# Nanobody Recognition of a Nuclear Transport Factor 2 Family Protein

The target is a nuclear transport factor 2 family protein from Actinoplanes.

Target sequence: MSELASRLVRVLDEKRYDAMASVFTEDAVVATPTGEARGLAALVEKAQTNRPDGVMTQSFLTNQLITVDGATATIDANLLVVFIREGGSSNLFGERYHLTAVRTAHGWRISRVGGTPLWEAPVPDLKRLVP

Starting binder, a nanobody, with both chains numbered sequentially as shown: EVQLVESGGGLVQAGGSLRLSCAASGRTFSDYSMGWFRQAPGKERTFVARISSILGVTYYADSVKGRFTISRDNAKNTVYLQMNSLKPEDTAIYYCAAEKLESAMELKEYWGQGTQVTVSS

Computed backbone of the complex, before any changes:
Amino acid sequence: MSELASRLVRVLDEKRYDAMASVFTEDAVVATPTGEARGLAALVEKAQTNRPDGVMTQSFLTNQLITVDGATATIDANLLVVFIREGGSSNLFGERYHLTAVRTAHGWRISRVGGTPLWEAPVPDLKRLVP
Amino acid sequence: EVQLVESGGGLVQAGGSLRLSCAASGRTFSDYSMGWFRQAPGKERTFVARISSILGVTYYADSVKGRFTISRDNAKNTVYLQMNSLKPEDTAIYYCAAEKLESAMELKEYWGQGTQVTVSS
């Protein structure tokens, strides 16, 4: 279960959209303050919009509280994302994640990503070391 | 919805100055990070400058550092780009942009229509 949560943020950070089906259910939902995105195709589009080619992210998902109840699980965690841009236009974003997972024929998959944004801060002189 | 309207573009001789303005209409301008981007003919849109919503931290592309200054006036819902020591290479359409992260998975982004800056030799 902790590995599944780690794969979630790794797939997004590395823009491995081809690996989204190994993390999410087909009908997965991402809930944001402005609405919901449903299904793998919509989730990929939302992730691409939030992480365009000129933006790199590094995500840290920590302090996980995991509850398993039969074929369903929940994961509460702290999310820290570093948004890294060319030219040093970078920021930190802090959020509480609330994840739901279900057991499928292919193992555990995330069925819902929800979150509570908590804070953000600019990073004035962050240097990007890779392209 | 946020609407952005650029002004202040035009024709200027090399070495001259222009001040671009971007007026935002609608809601809470102070919540948005504001930026300027430019697109020369036949090229991709590139970053010029950005000013953060929190603390007013400024960022510049290397090609404009020391010549351009971004600033904002939250009371007037306006962001400015002061362009000094202009070069022919600065010729482009200049776009104002506003952005805000609503969550780690939700970016709000708005763009203006652009204003032409032409620097003659």

The structures described here are computed models, and every outcome is a predicted change in binding, not a measured one.

## 1. Val57→Ile, Tyr59→Trp and Glu102→Asp

This design carried three changes to the starting binder, the first template. In the second binding loop (CDR2), Val57 lay against the target's Pro122. Nearby, Tyr59 covered target residues Gly88, Ser89, Val123 and Pro124, and its side chain hydrogen-bonded to the backbone of Val123. In the third loop (CDR3), Glu102 rested on the target's Pro33 and Thr34.

Due to the three changes together, the predicted interaction was severely undermined, and the template stayed as it was. The new side chains could not be placed with confidence. The larger Trp ring may not have fitted where Tyr had, but the design cannot separate the three effects.

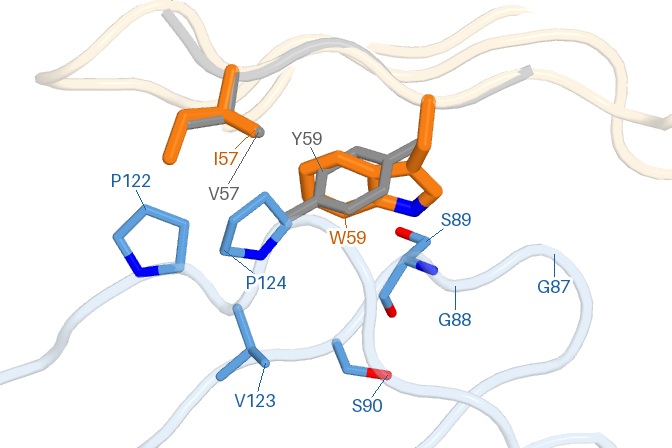
Tyr59→Trp and Val57→Ile laid onto the template's pose, with old side chains gray, new ones orange, and target residues including Ser89, Pro122, Val123 and Pro124 blue. In every panel, a dashed line is a polar contact in that particular model; the discussion ignores those that don't recur across predictions.

## 2. Met105→Phe and Glu106→Phe

Both changes were in CDR3. Met105 sat against the target's Leu12 and Val30. Its neighbor Glu106 hydrogen-bonded to target residues Thr32 and Thr34 and formed a salt bridge with Lys46.

The result for this double variant was that it was predicted to bind the target worse, so the template was kept. Phe105 gained a wide set of neighbors: Leu12, Phe24, Val30, Leu43 and Ala47. Phe106 still touched Val30, Thr32 and Lys46, but without the hydrogen bonds or the salt bridge. An uncharged ring cannot replace a carboxylate facing Lys46, which may explain the loss. The salt bridge between the binder's Glu99 and the target's Arg85 also disappeared.

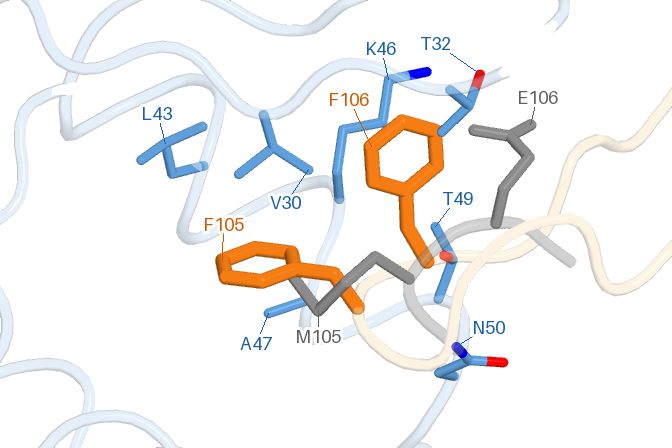
Met105→Phe and Glu106→Phe beside target residues Val30, Thr32, Leu43, Lys46 and Ala47.

## 3. Leu55→Arg and Tyr59→Gly

Leu55, in CDR2, made only slight contact with the target's Pro122. Tyr59 was far more engaged, with the contacts described in the first design.

Applied to this binder, the pair was predicted to be beneficial for binding the target, and this design became the new template. Arg55 found no lasting partner on the target, and Gly59 only grazed Gly87, Gly88 and Ser89. The binder's Tyr60, however, gained a backbone-to-backbone hydrogen bond with the target's Gly87. Removing the bulky ring may have made room for it, although the two changes were not tested apart.

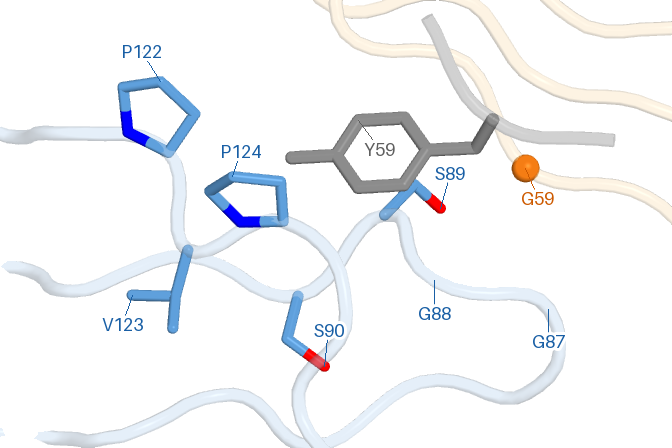
Tyr59→Gly near target residues Gly87, Gly88, Ser89, Val123 and Pro124.

## 4. Ser52→Thr, Gly59→Tyr and Met105→Phe

Ser52 in CDR2 lightly touched the target's Pro122, and Gly59 grazed Gly87, Gly88 and Ser89. Met105 in CDR3 lay against Leu12 and Val30. The change at 59 restored the original Tyr.

Variant against template, on predicted binding: a large advantage to the template, which was retained. The model gave no reliable placement for the new side chains. Restoring bulk at position 59 may have contributed, but neither of the other changes can be excluded.

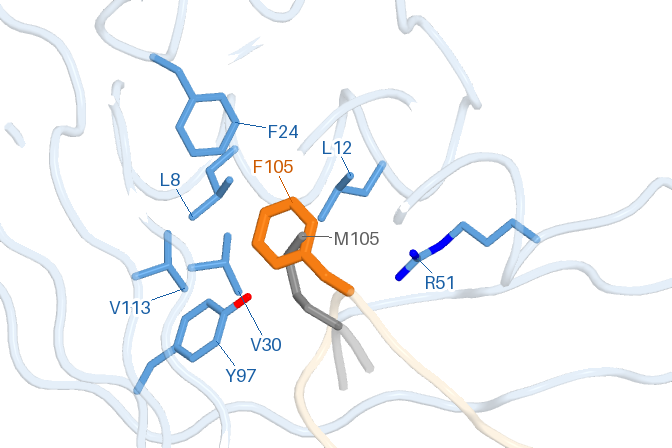
Met105→Phe among target residues Leu12, Phe24, Val30 and Tyr97.

## 5. Gly59→Asp and Leu107→Asn

Gly59 made its usual slight contacts with the target's Gly87, Gly88 and Ser89. Leu107, late in CDR3, lay against Thr49 and Asn50, and its backbone hydrogen-bonded to Asn50.

Due to these two changes, the predicted interaction was heavily undermined, and the template did not change. No trustworthy contacts emerged for either new residue. Asn is more polar than Leu and may have packed less well, though the charge introduced at position 59 could equally be responsible.

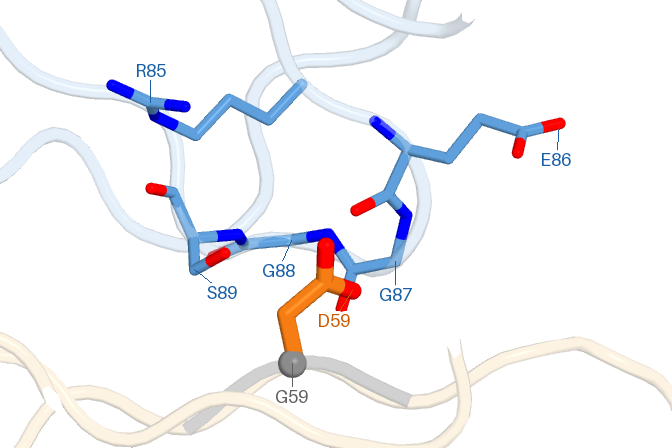
Gly59→Asp laid onto the template's pose near target residues Arg85, Glu86, Gly87, Gly88 and Ser89.

## 6. Arg50→Val, Leu101→Arg and Glu106→Asp

Arg50 in CDR2 lay against the target's Ser89 and Arg85, despite sharing a positive charge with the latter. In CDR3, Leu101 packed against Phe83 and Phe93, while Glu106 bonded to Thr32, Thr34 and Lys46.

The result for this triple variant was weaker predicted binding, and the template was carried on. Val50 kept only Ser89. Arg101 held both phenylalanines and added a hydrogen bond to Asn50. Asp106 kept its salt bridge and hydrogen bonds, adding one to the backbone of Thr34. Leu107 lost its backbone hydrogen bond to Asn50. With so much preserved, the contacts do not clearly explain the result.

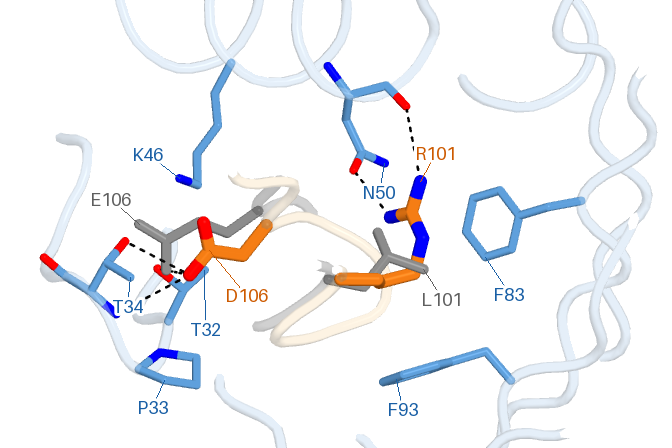
Leu101→Arg and Glu106→Asp near target residues Thr32, Thr34, Lys46, Asn50, Phe83 and Phe93.

## 7. Leu101→Met and Glu106→Asp

The same two CDR3 positions were changed here. Leu101 covered the target's Phe83 and Phe93, and Glu106 engaged Thr32, Thr34 and Lys46.

Applied to this binder, the pair was predicted to be detrimental to binding the target, leaving the template in place. Met101 still lay against both phenylalanines. Asp106 kept the salt bridge with Lys46 and the hydrogen bond to Thr32, but no longer reached Thr34. Asp is shorter than Glu, which may account for the lost contact, though Asp106 had kept Thr34 in the previous design.

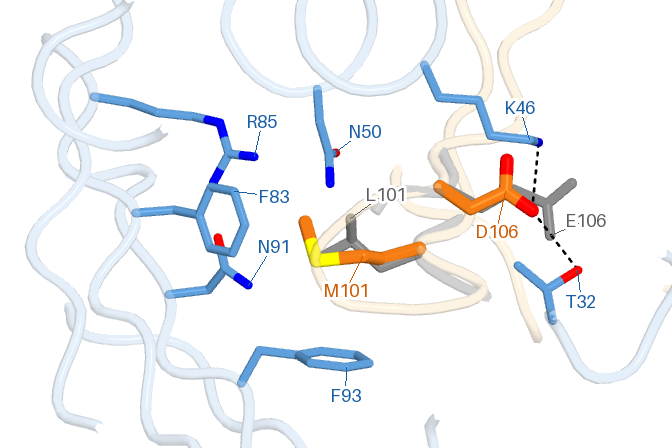
Leu101→Met and Glu106→Asp near target residues Thr32, Lys46, Phe83 and Phe93.

## 8. Val57→Thr, Glu99→Asn and Leu101→Tyr

Val57 in CDR2 now lay against both Pro122 and Pro124 of the target. In CDR3, Glu99 was only in slight contact with Arg85, while Leu101 packed against Phe83 and Phe93.

Variant against template, on predicted binding: a large advantage to the template, which remained. Thr57 kept Pro124 but lost Pro122. Asn99 still brushed Arg85. Tyr101 held both phenylalanines, and its side chain hydrogen-bonded to the backbone of Asn50. Replacing Glu99 removed a negative charge near the positive Arg85, one possible cost among the three changes.

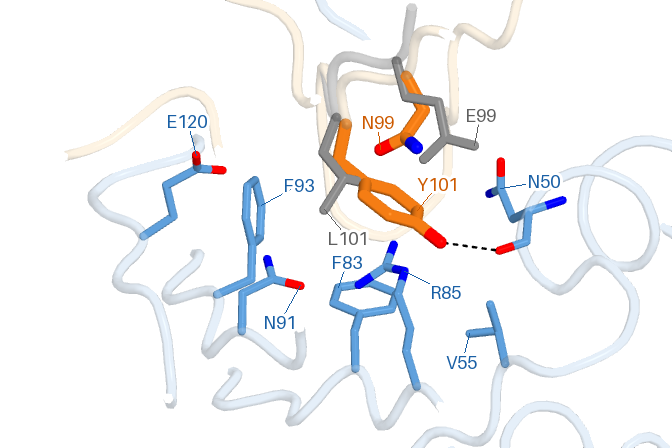
Leu101→Tyr and Glu99→Asn near target residues Asn50, Phe83, Arg85 and Phe93.

## 9. Arg50→Val, Glu106→Lys and Lys108→Asp

Arg50 rested on the target's Arg85 and Ser89. Glu106 held its salt bridge with Lys46 and its hydrogen bonds to Thr32 and Thr34. Lys108, at the end of CDR3, made slight contact with Thr34.

Due to this combination, the predicted interaction was profoundly undermined, and the template was unchanged. None of the three new side chains had a dependable position. Lys106 would bring a positive charge toward the target's Lys46, where repulsion is a plausible penalty, but the other changes may have mattered too.

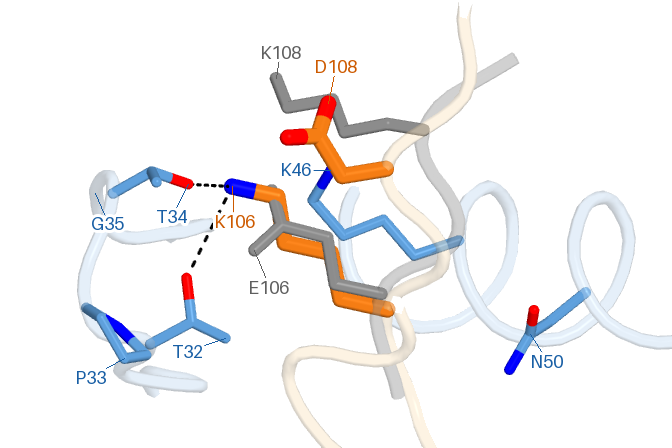
Glu106→Lys and Lys108→Asp near target residues Thr32, Thr34, Lys46 and Asn50.

## 10. Ile54→Lys, Gly59→His and Leu107→Ile

Ile54 in CDR2 lay against the target's Glu120 and Pro122. Gly59 lightly touched Gly87, Gly88 and Ser89, and Leu107 engaged Thr49 and Asn50.

The result for this triple variant was much worse predicted binding, and the template stood. The model did not settle on contacts for the new residues. His59 put a larger side chain where the template had Gly, a possible source of crowding, but the design does not isolate it.

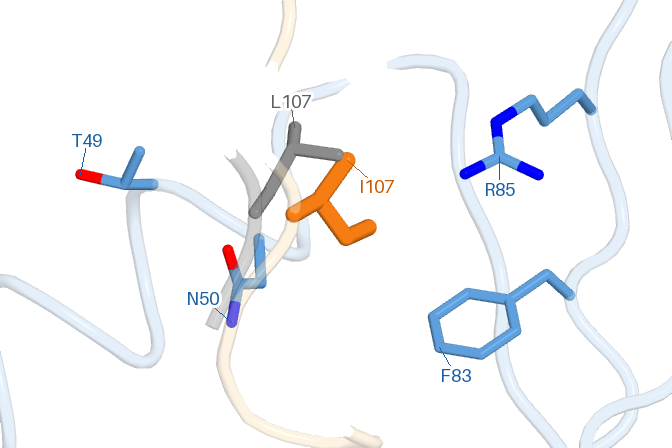
Leu107→Ile near target residues Thr49, Asn50, Phe83 and Arg85.

## 11. Leu101→Ala and Met105→Thr

Leu101 packed against the target's Phe83 and Phe93, and Met105 against Leu12 and Val30.

Applied to this binder, the two changes were predicted to be detrimental to binding the target, so the template was not replaced. Ala101 still touched both phenylalanines, but Thr105 made only faint contacts, among them Leu12 and Tyr97. Backbone hydrogen bonds to Asn50 from Ala104 and Leu107 were lost, despite new contacts elsewhere in CDR3. Thr is smaller and more polar than Met, so it may have suited this hydrophobic patch less well.

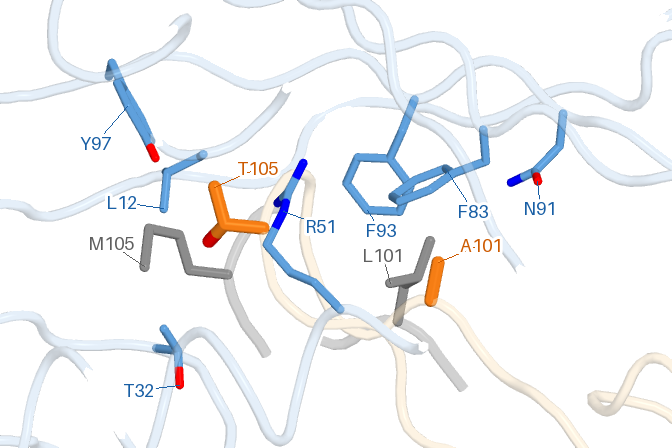
Leu101→Ala and Met105→Thr near target residues Leu12, Phe83, Phe93 and Tyr97.

## 12. Ser52→Gly, Ile54→Leu and Ser103→Asp

Ser52 lightly touched the target's Pro122, and Ile54 packed against Pro122 and Glu120. Ser103 in CDR3 had faint contacts with several target residues, including Pro33, Phe93 and Glu95.

Variant against template, on predicted binding: a large advantage to the template, which was kept. The changed residues had no confidently modelled contacts. Asp103 would place a negative charge near the target's Glu95, so repulsion may have contributed alongside the two CDR2 changes.

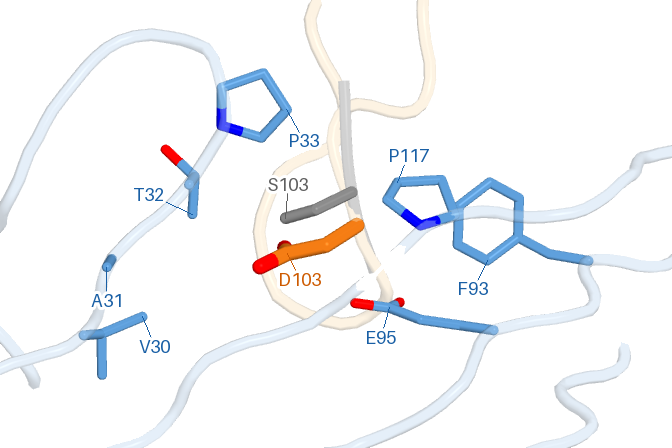
Ser103→Asp near target residues Thr32, Pro33, Phe93, Glu95 and Pro117.

## 13. Met105→Tyr

This design tested one change alone. Met105 lay against the target's Leu12 and Val30.

Due to Met105→Tyr, the predicted interaction was essentially undisturbed, and the template was retained. Tyr105 kept Leu12 but not Val30, and Leu107 lost its backbone hydrogen bond to Asn50. Tyr is still large enough to cover a hydrophobic neighbor, which may be why the swap was tolerated.

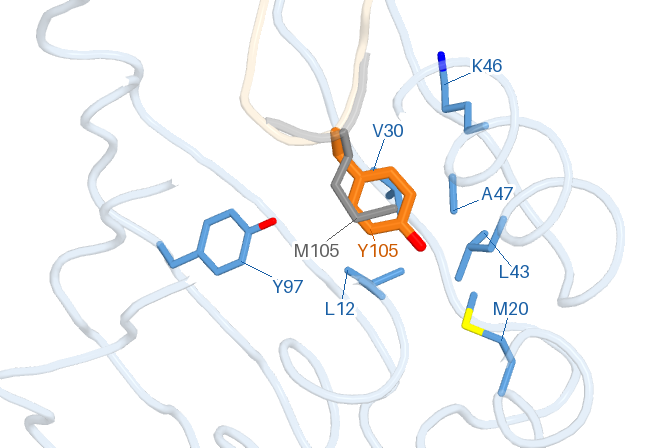
Met105→Tyr near target residues Leu12, Val30, Leu43 and Ala47.

## 14. Leu101→Ile

This was another single change. Leu101 packed against the target's Phe83 and Phe93.

The result for this variant was that it was predicted to bind the target about as well as the template, which was left as it stood. Ile101 kept both phenylalanines and added Asn91. A backbone hydrogen bond to Asn50 passed from Ala104 to Met105. Leu and Ile are similar in size and hydrophobicity, which fits the small effect.

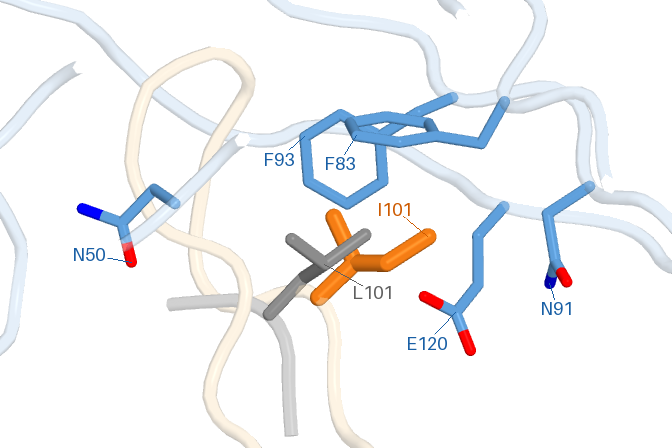
Leu101→Ile near target residues Asn50, Phe83, Asn91 and Phe93.

## 15. Glu102→Leu

Also changed alone, Glu102 lay in CDR3 against the target's Thr34.

Applied to this binder, Glu102→Leu was predicted to be beneficial for binding the target, and it was carried forward in a new template. Leu102 lay against Pro33, as did Ser103. Met105 gained contact with Ala47, and the Glu106 side chain gained a hydrogen bond to the backbone of Thr34. A hydrophobic side chain probably suits Pro33 better than a charged one.

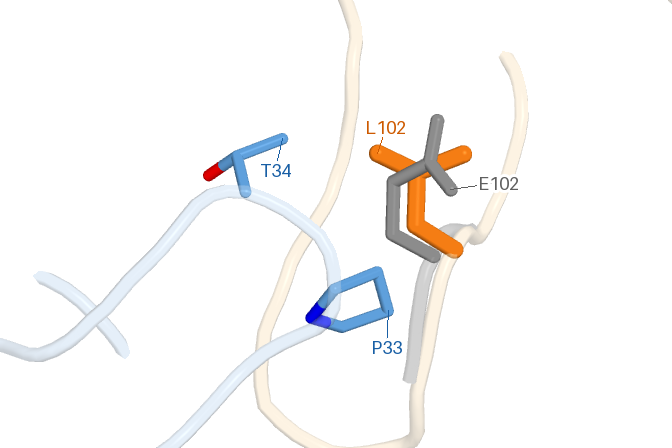
Glu102→Leu beside target residues Pro33 and Thr34.

## 16. Gly56→Asp, Leu101→Gln and Met105→Tyr

Gly56 in CDR2 had no lasting contact with the target. Leu101 packed against Phe83 and Phe93, and Met105 against Val30 and Ala47.

Variant against template, on predicted binding: an advantage to the variant, which became the new template. Asp56 still had no steady partner. Gln101 kept both phenylalanines and hydrogen-bonded to Asn50. Tyr105 lay against Leu12, Val30, Lys46 and Ala47, and its side chain hydrogen-bonded to the backbone of Leu43. These added polar bonds may have helped, but the three changes cannot be credited separately.

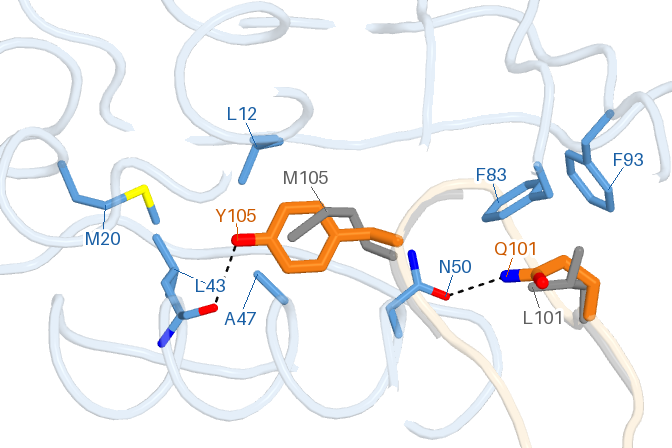
Leu101→Gln and Met105→Tyr near target residues Leu12, Leu43, Ala47, Asn50, Phe83 and Phe93.

## The best design

The last design was the best overall, and was predicted to bind far better than the starting binder. It combines Leu55→Arg, Gly56→Asp, Tyr59→Gly, Leu101→Gln, Glu102→Leu and Met105→Tyr.

Final binder sequence: EVQLVESGGGLVQAGGSLRLSCAASGRTFSDYSMGWFRQAPGKERTFVARISSIRDVTGYADSVKGRFTISRDNAKNTVYLQMNSLKPEDTAIYYCAAEKQLSAYELKEYWGQGTQVTVSS

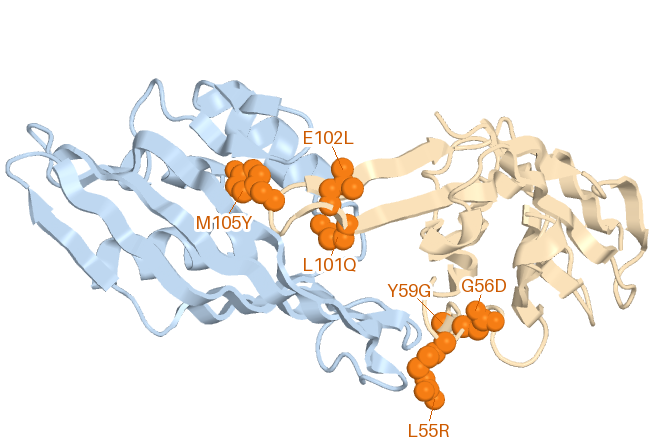
The whole final complex, with the target pale blue, the binder pale orange, and the side chains that differ from the start shown as orange spheres.

## What this target wants from a binder

The predictions favor a CDR3-centered interface. The clearest lesson is at position 102, where Leu alone improved on Glu, consistent with a hydrophobic side chain suiting the target's Pro33. At 105, a large side chain is favored near Leu12, Val30 and Ala47: Met and Tyr were equivalent when compared directly, and Tyr is in the best design. Phe and Thr appeared there only in losing combinations.

Position 101 should cover Phe83 and Phe93. Leu and Ile did so about equally well, and Gln, in the best design, also bonded to Asn50. Contact alone was not enough, since Met, Arg, Tyr and Ala kept both phenylalanines in designs that lost.

Glu106 is best kept for Lys46, Thr32 and Thr34. Phe, Asp and Lys all appeared there in losing designs, though never alone. Leu107 is also worth keeping near Asn50, and Glu99 near Arg85, with the same doubt.

In CDR2, the predictions favor Gly59, with Ile54 and Val57 retained against the target's prolines. Tyr, Asp and His at 59 all lost to Gly, but always alongside other changes. Arg50 also merits caution: despite its like charge near Arg85, both designs replacing it with Val lost. The main things to avoid are a positive charge facing Lys46, a negative one near Glu95, and bulk at position 59.